Scientist: The target is the sulfur carrier protein ThiS from Alphaproteobacteria.

Target sequence: MIIYLNGEERQVPAGTSLPELIGQLELDPRGVAVERNREIVMKSHWDQTILAEGDQLELVQFVGGG

Starting nanobody sequence: QVKLQESGGGLVQPGGSLRLSCASSVPISRLLIMGWYRQAPGKQRELVAGITVFGDTGYADSVKGRFTISRDDAKNTVFLQMNSLTTEDTAVYYCNAKAPGPRGTEQYWGQGTQVTVSS

Computed backbone of the complex, before any changes:
Amino acid sequence: MIIYLNGEERQVPAGTSLPELIGQLELDPRGVAVERNREIVMKSHWDQTILAEGDQLELVQFVGGG
Amino acid sequence: QVKLQESGGGLVQPGGSLRLSCASSVPISRLLIMGWYRQAPGKQRELVAGITVFGDTGYADSVKGRFTISRDDAKNTVFLQMNSLTTEDTAVYYCNAKAPGPRGTEQYWGQGTQVTVSS
Repeated sequence: MIIYLNGEERQVPAGTSLPELIGQLELDPRGVAVERNREIVMKSHWDQTILAEGDQLELVQFVGGG
Repeated sequence: QVKLQESGGGLVQPGGSLRLSCASSVPISRLLIMGWYRQAPGKQRELVAGITVFGDTGYADSVKGRFTISRDDAKNTVFLQMNSLTTEDTAVYYCNAKAPGPRGTEQYWGQGTQVTVSS
């Protein structure tokens, strides 16, 4: 299925969860904030967030070696 | 439009402490990440510390253990507590916010506050 990640199209398997996407991107979740379809996704809800066709995601993290 | 205003900079002796504040014109609960960057003369701007909307923090190695970033959502303000300052910490410190926008993530910067560590 197709999602939009930070303004770019990305194909992911149907049924991909938000933690699975973060893991595929090899991101450290401690430094990540997520907005889905103009709403912040609370960290406690990440593992119950299943991506849908056409979802617009903004994933933001710290820049640099931190 | 997000406006950020820094305060708390100044002159301090080595080993001293300062607390920087960054007030936001919008609730900081609407900002994905806020942070502090600094730029010394002749150097590139570098990340000092960041904090997510969830309260997760990150620090540059050069300040870890000496600096603490925090947030107060009721005051719409992010703070940087700077302890054990050295002359190497002399820089203009900038507040930054990363927020969602129509064309992706947008960044907003404050005007900067000067921190000078000198005997």

Colleague: All the structures and effects on binding here come from computation, not measurement.

Scientist: Numbering the nanobody sequentially, what happens with I33V in CDR1 and T52D in CDR2 together?

Colleague: The starting design has no reliable pose, so neither old residue has known contacts. The pair is predicted to be deleterious. The variant can't be placed reliably either, leaving no structural explanation, and the start remains the baseline.

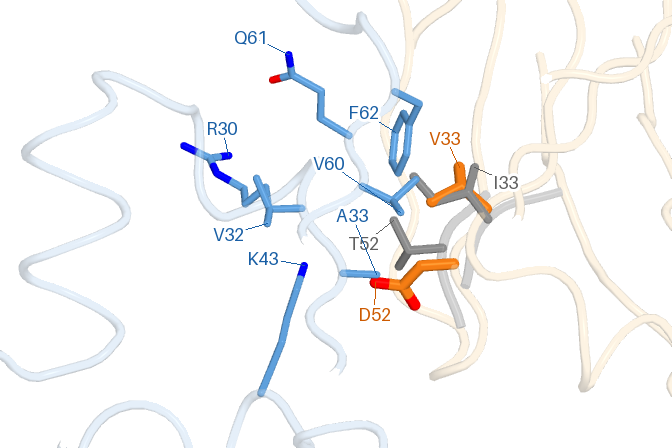
I33V and T52D near target R30, A33, K43 and F62, with old side chains gray, new ones orange and target residues blue. The close-ups each come from a single predicted structure, whose polar contacts are dashed; the text goes by what most predictions agree on, which may be fewer bonds.

Scientist: What about F54Y, in CDR2?

Colleague: F54 likewise has no contacts we can trust. The modelled interface improves, and this becomes the baseline. A credible pose appears, with Y54 against target A33, K43 and W46 and hydrogen-bonded to the backbone of V34 and V41. Tyrosine keeps the aromatic ring and adds a hydroxyl, which probably helps fix the ring in place.

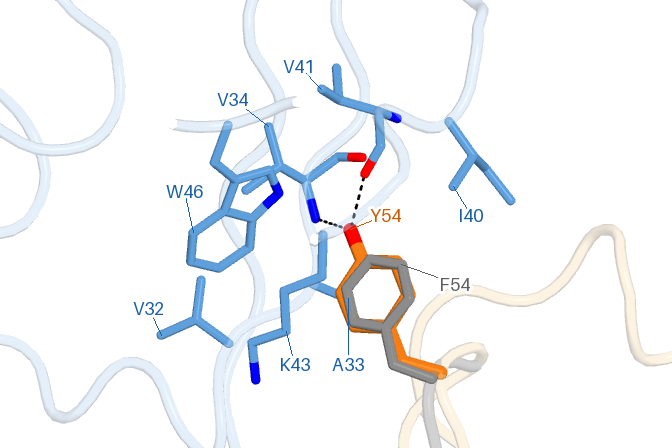
F54Y among target A33, V34, V41, K43 and W46.

Scientist: And P102S, in CDR3?

Colleague: P102 has no consistent contact with the target. The change is predicted to be neutral and isn't kept. Serine finds no steady partner either, and the loop apparently tolerates losing proline's rigidity.

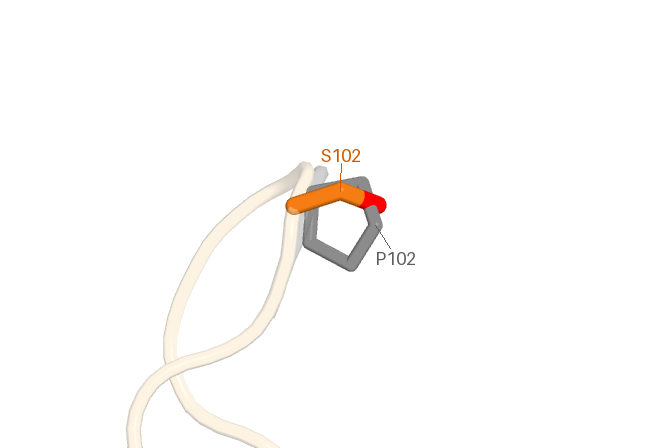
P102S, with no target residue near enough to show.

Scientist: Back in CDR1, how does R30N fare?

Colleague: The binder's R30 only grazes target I40. The modelled interface is essentially unchanged, so arginine stays. Asparagine makes the same marginal contact, suggesting that the positive charge contributes little.

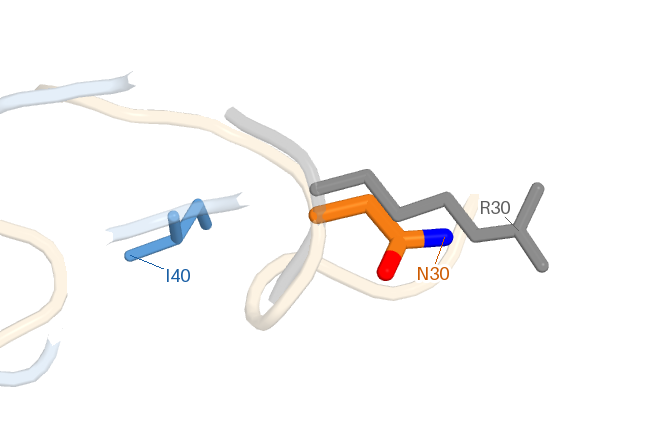
R30N beside target I40.

Scientist: What does Y54P do?

Colleague: It replaces the tyrosine that lies against target A33, K43 and W46 and bonds to the backbone of V34 and V41. The modelled interface deteriorates sharply, and we keep Y54. No dependable pose remains. Proline has neither the aromatic ring nor the hydroxyl, and it may also distort CDR2.

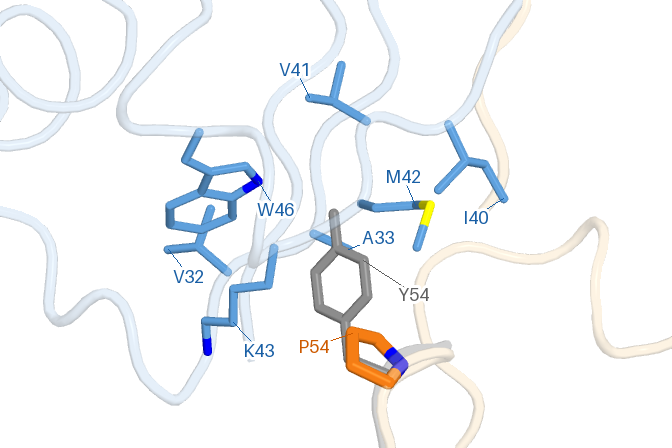
Y54P overlaid on the earlier design's pose, near target A33, V41, K43 and W46.

Scientist: Next is L32S, in CDR1.

Colleague: L32 rests against target A33, E35, I40 and V60. The change is predicted to be strongly beneficial and joins the baseline. S32 sits against E35 and hydrogen-bonds to it. In CDR3, the binder's T105 gives up its hydrogen bonds to target E58 and bonds to E35 instead, while P100 gains contact with target R38. A small hydroxyl probably suits the E35 carboxylate better than a bulky hydrocarbon, even though serine touches less of the target.

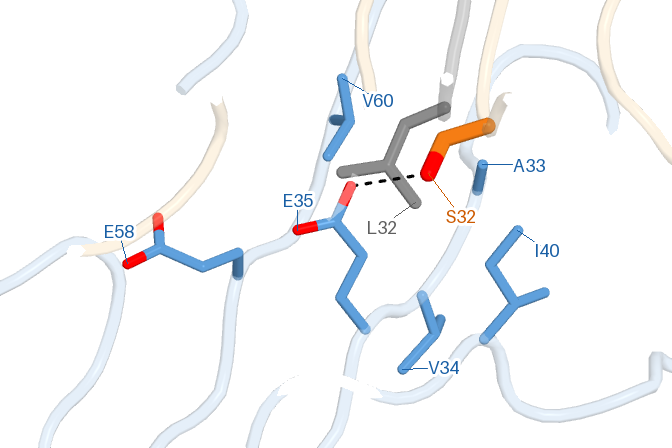
L32S with target A33, E35, I40, E58 and V60.

Scientist: How about A99L, in CDR3?

Colleague: A99 just brushes target E35. With leucine the modelled interface deteriorates badly, so alanine stays. L99 makes no consistent target contact. The contacts don't explain so large an effect, though the extra bulk might disturb the loop's shape.

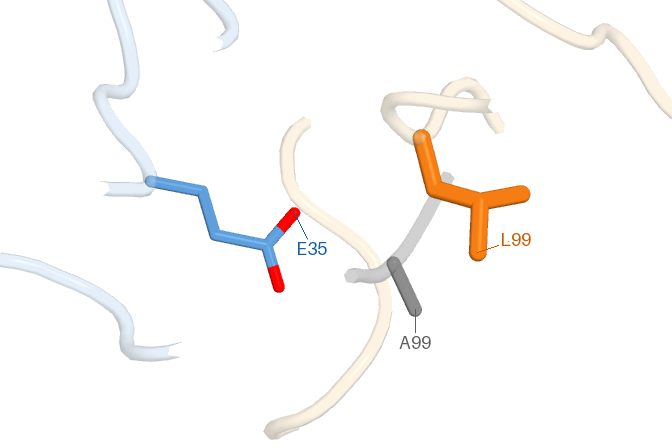
A99L near target E35.

Scientist: And I51Y, in CDR2?

Colleague: I51 has only a glancing contact with target F62. This change is predicted to be deleterious and is dropped. Tyrosine touches F62 just as lightly, so the cause isn't visible at the interface. This position usually faces a nanobody's core, where a large ring may fit poorly.

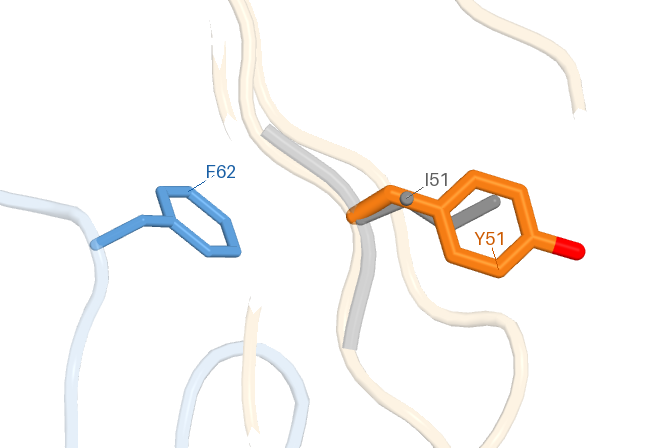
I51Y near target F62.

Scientist: What if S29A and I33G are made together in CDR1?

Colleague: S29 skims target I40, while I33 lies against target A33, V60, Q61 and F62. The modelled interface deteriorates, and neither change is kept. A29 still skims I40, but G33 retains only a faint contact with F62, although the binder's K98 now leans on that ring. Lost hydrophobic packing at 33 is a plausible cause, but the pair doesn't separate the effects.

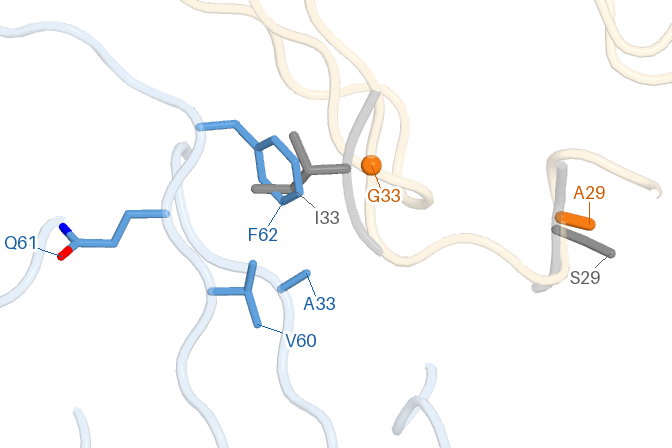
S29A and I33G, with target A33, V60, Q61 and F62.

Scientist: What about D56N, in CDR2?

Colleague: D56 sits against the target's R30 and forms a salt bridge with its K43. The change is predicted to be severely deleterious, so aspartate stays. The variant has no trustworthy pose. Asparagine is nearly the same size but uncharged, which suggests that the negative charge matters beside these basic residues.

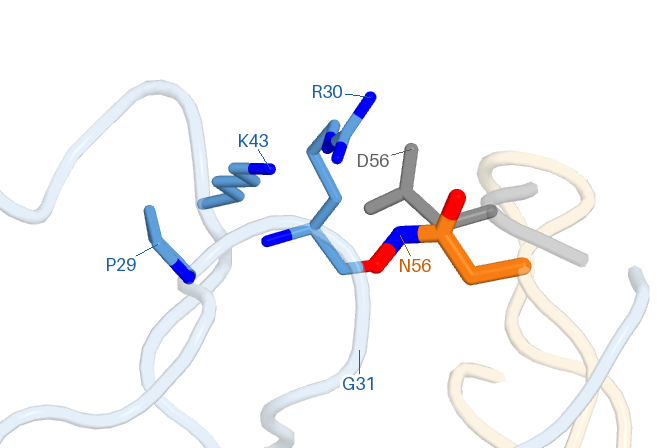
D56N near target P29, R30 and K43.

Scientist: And S32Q?

Colleague: S32 nestles against target E35 and hydrogen-bonds to it. Here the modelled interface deteriorates greatly, and serine is retained. The binder can no longer be placed with confidence. Glutamine can also donate hydrogen bonds, so polarity alone seems insufficient; it is probably too long for the space.

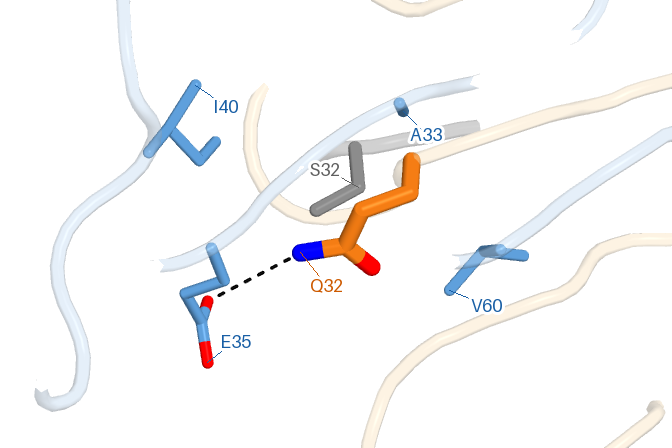
S32Q with target A33, E35, I40 and V60.

Scientist: How does G58E, in CDR2, turn out?

Colleague: G58 is only just in contact with target F62. The change is predicted to be beneficial, giving a new baseline. The binder's E58 packs against the F62 ring. No salt bridge appears, so the gain may come from the side chain's methylene groups covering a surface that glycine hardly reaches.

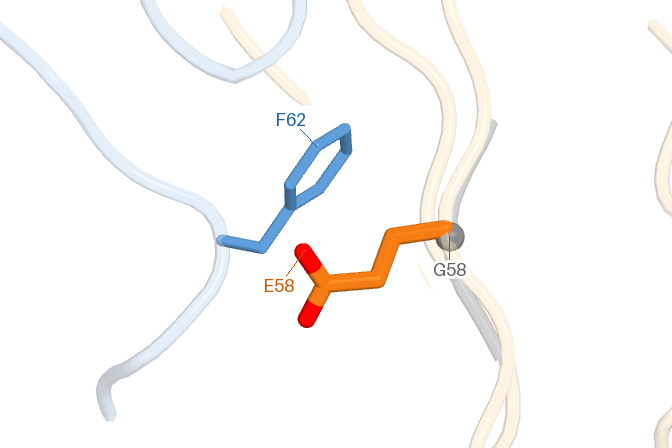
G58E beside target F62.

Scientist: What does R30S do on that baseline?

Colleague: The binder's R30 still only grazes target I40. Serine is predicted to be neutral and isn't adopted. It grazes I40 too, which, like the asparagine variant, suggests little need for arginine's length or charge.

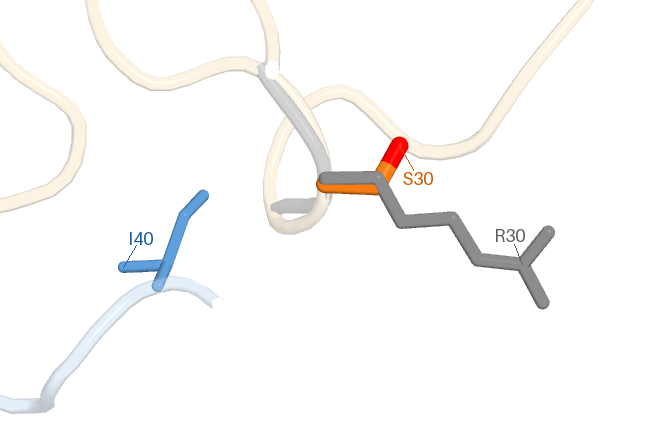
R30S beside target I40.

Scientist: And its neighbour, L31Y?

Colleague: L31 also touches target I40 only lightly. The modelled interface deteriorates, so leucine stays. Y31 gains no further contact, and the binder's V53 loses its packing against I40. The larger ring may be nudging the adjacent CDR2 out of position.

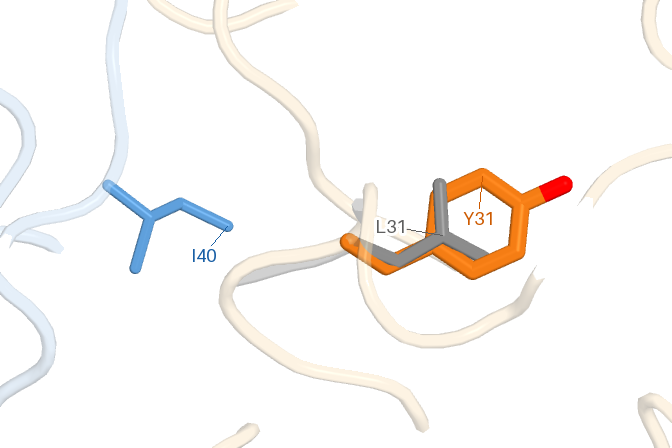
L31Y beside target I40.

Scientist: What about P102S together with G104R, in CDR3?

Colleague: In the baseline, P102 brushes target R38 and G104 brushes target E58. The pair is predicted to be beneficial, and both are carried forward. S102 remains marginal, but R104 forms a salt bridge with target E58, hydrogen-bonds to the backbone of N6 and lies against N6, G7 and E58. Those contacts, and the neutral prediction for P102S alone, point toward the arginine, although that comparison uses an earlier baseline.

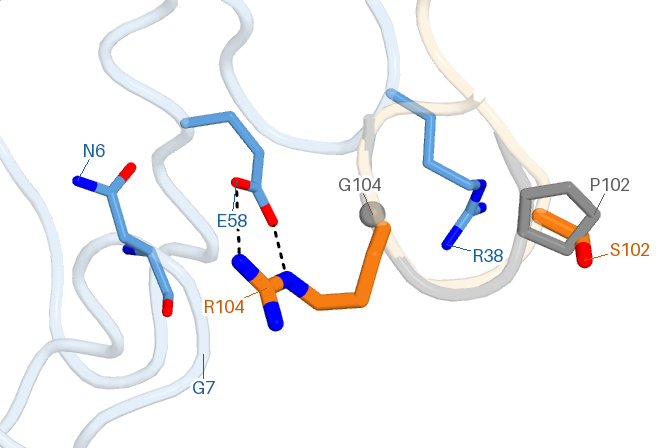
P102S and G104R with target N6, G7, R38 and E58.

Scientist: How does Y54D fare?

Colleague: Y54 now contacts target A33, V41, M42, K43 and W46, with hydrogen bonds to W46 and the backbone of V34 and V41. The modelled interface deteriorates drastically, so tyrosine remains. No reliable pose survives. Aspartate might seem a partner for K43, but it is probably too short and too charged for this largely nonpolar site. Alongside phenylalanine and proline, it suggests that both ring and hydroxyl matter.

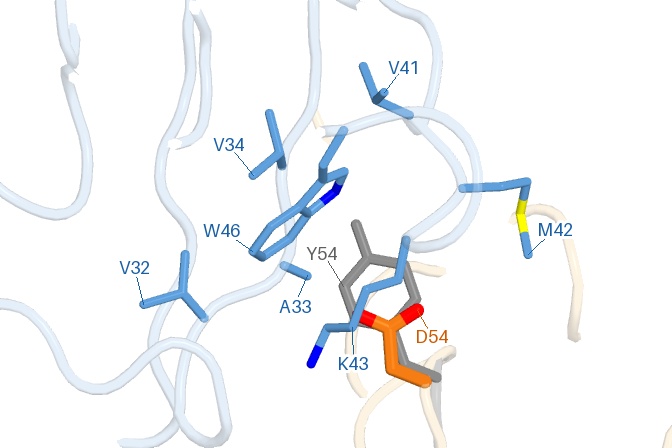
Y54D overlaid on the earlier design's pose, near target V34, V41, M42, K43 and W46.

Scientist: And A99T?

Colleague: A99 still has just its light contact with target E35. Threonine is predicted to be deleterious and isn't kept. Its hydroxyl forms no bond with E35, and the contact stays slight. As with leucine, the contacts offer no explanation, but both variants fit a position with little room beyond a methyl group.

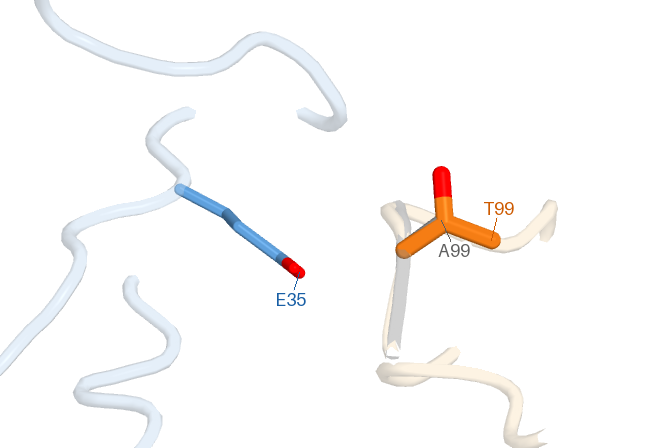
A99T near target E35.

Scientist: What happens with R30F and S32N together?

Colleague: The binder's R30 grazes target I40, and S32 has its hydrogen bond to target E35. The modelled interface deteriorates, and the baseline stands. F30 still only grazes I40. N32 contacts target A33, E35, I40 and V60, much as leucine does, but lacks the hydrogen bond. The binder's V53 also loses its packing on I40, and T105 its packing on E35. Crowding at 32 would fit the leucine and glutamine results, though a contribution from F30 can't be excluded.

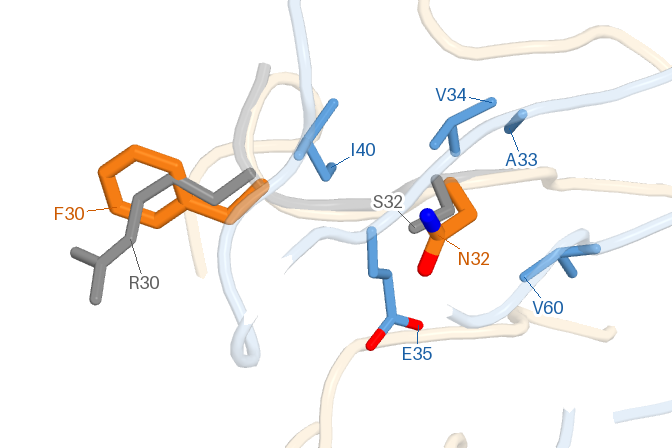
R30F and S32N with target A33, E35, I40 and V60.

Scientist: Which design comes out best overall?

Colleague: The one carrying L32S, F54Y, G58E, P102S and G104R. Its modelled interface is confidently placed and greatly improved over the start.

Final sequence: QVKLQESGGGLVQPGGSLRLSCASSVPISRLSIMGWYRQAPGKQRELVAGITVYGDTEYADSVKGRFTISRDDAKNTVFLQMNSLTTEDTAVYYCNAKAPGSRRTEQYWGQGTQVTVSS

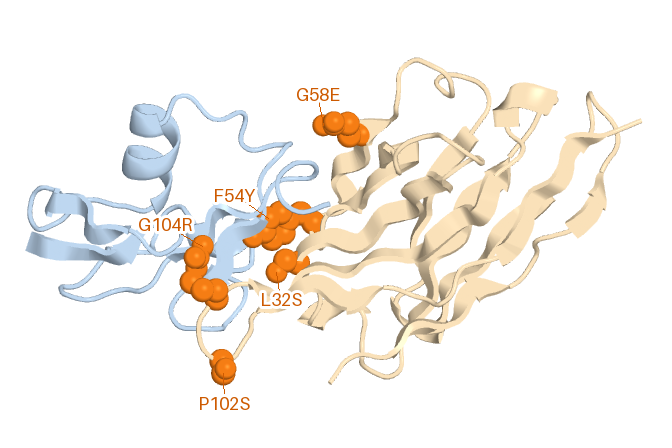
The final complex, with the target pale blue, the binder pale orange and side chains that differ from the start as orange spheres.

Scientist: So what does this target want from a binder?

Colleague: The predictions favor tyrosine at binder position 54, with its ring against the target's A33, K43 and W46 region and hydrogen bonds to the nearby backbone. They favor a negative charge at 56 for target K43, and a small hydroxyl at 32 for target E35, which the binder's T105 also engages. Arginine at 104 appears to suit target E58.

The target's stretch from V60 to V63 is met by side-chain packing and backbone hydrogen bonds. The binder's I33, T52 and E58 surround F62, L47 covers V63, and Y37 and K98 bond to the backbone, though most of these aren't varied individually. Binder V53 and P100 cover target I40.

Positions 30 and 102 look tolerant of small polar residues. The predictions argue against losing the tyrosine at 54 or the charge at 56, against added bulk at 31, 32, 51 or 99, and, less certainly, against stripping the side chain from 33.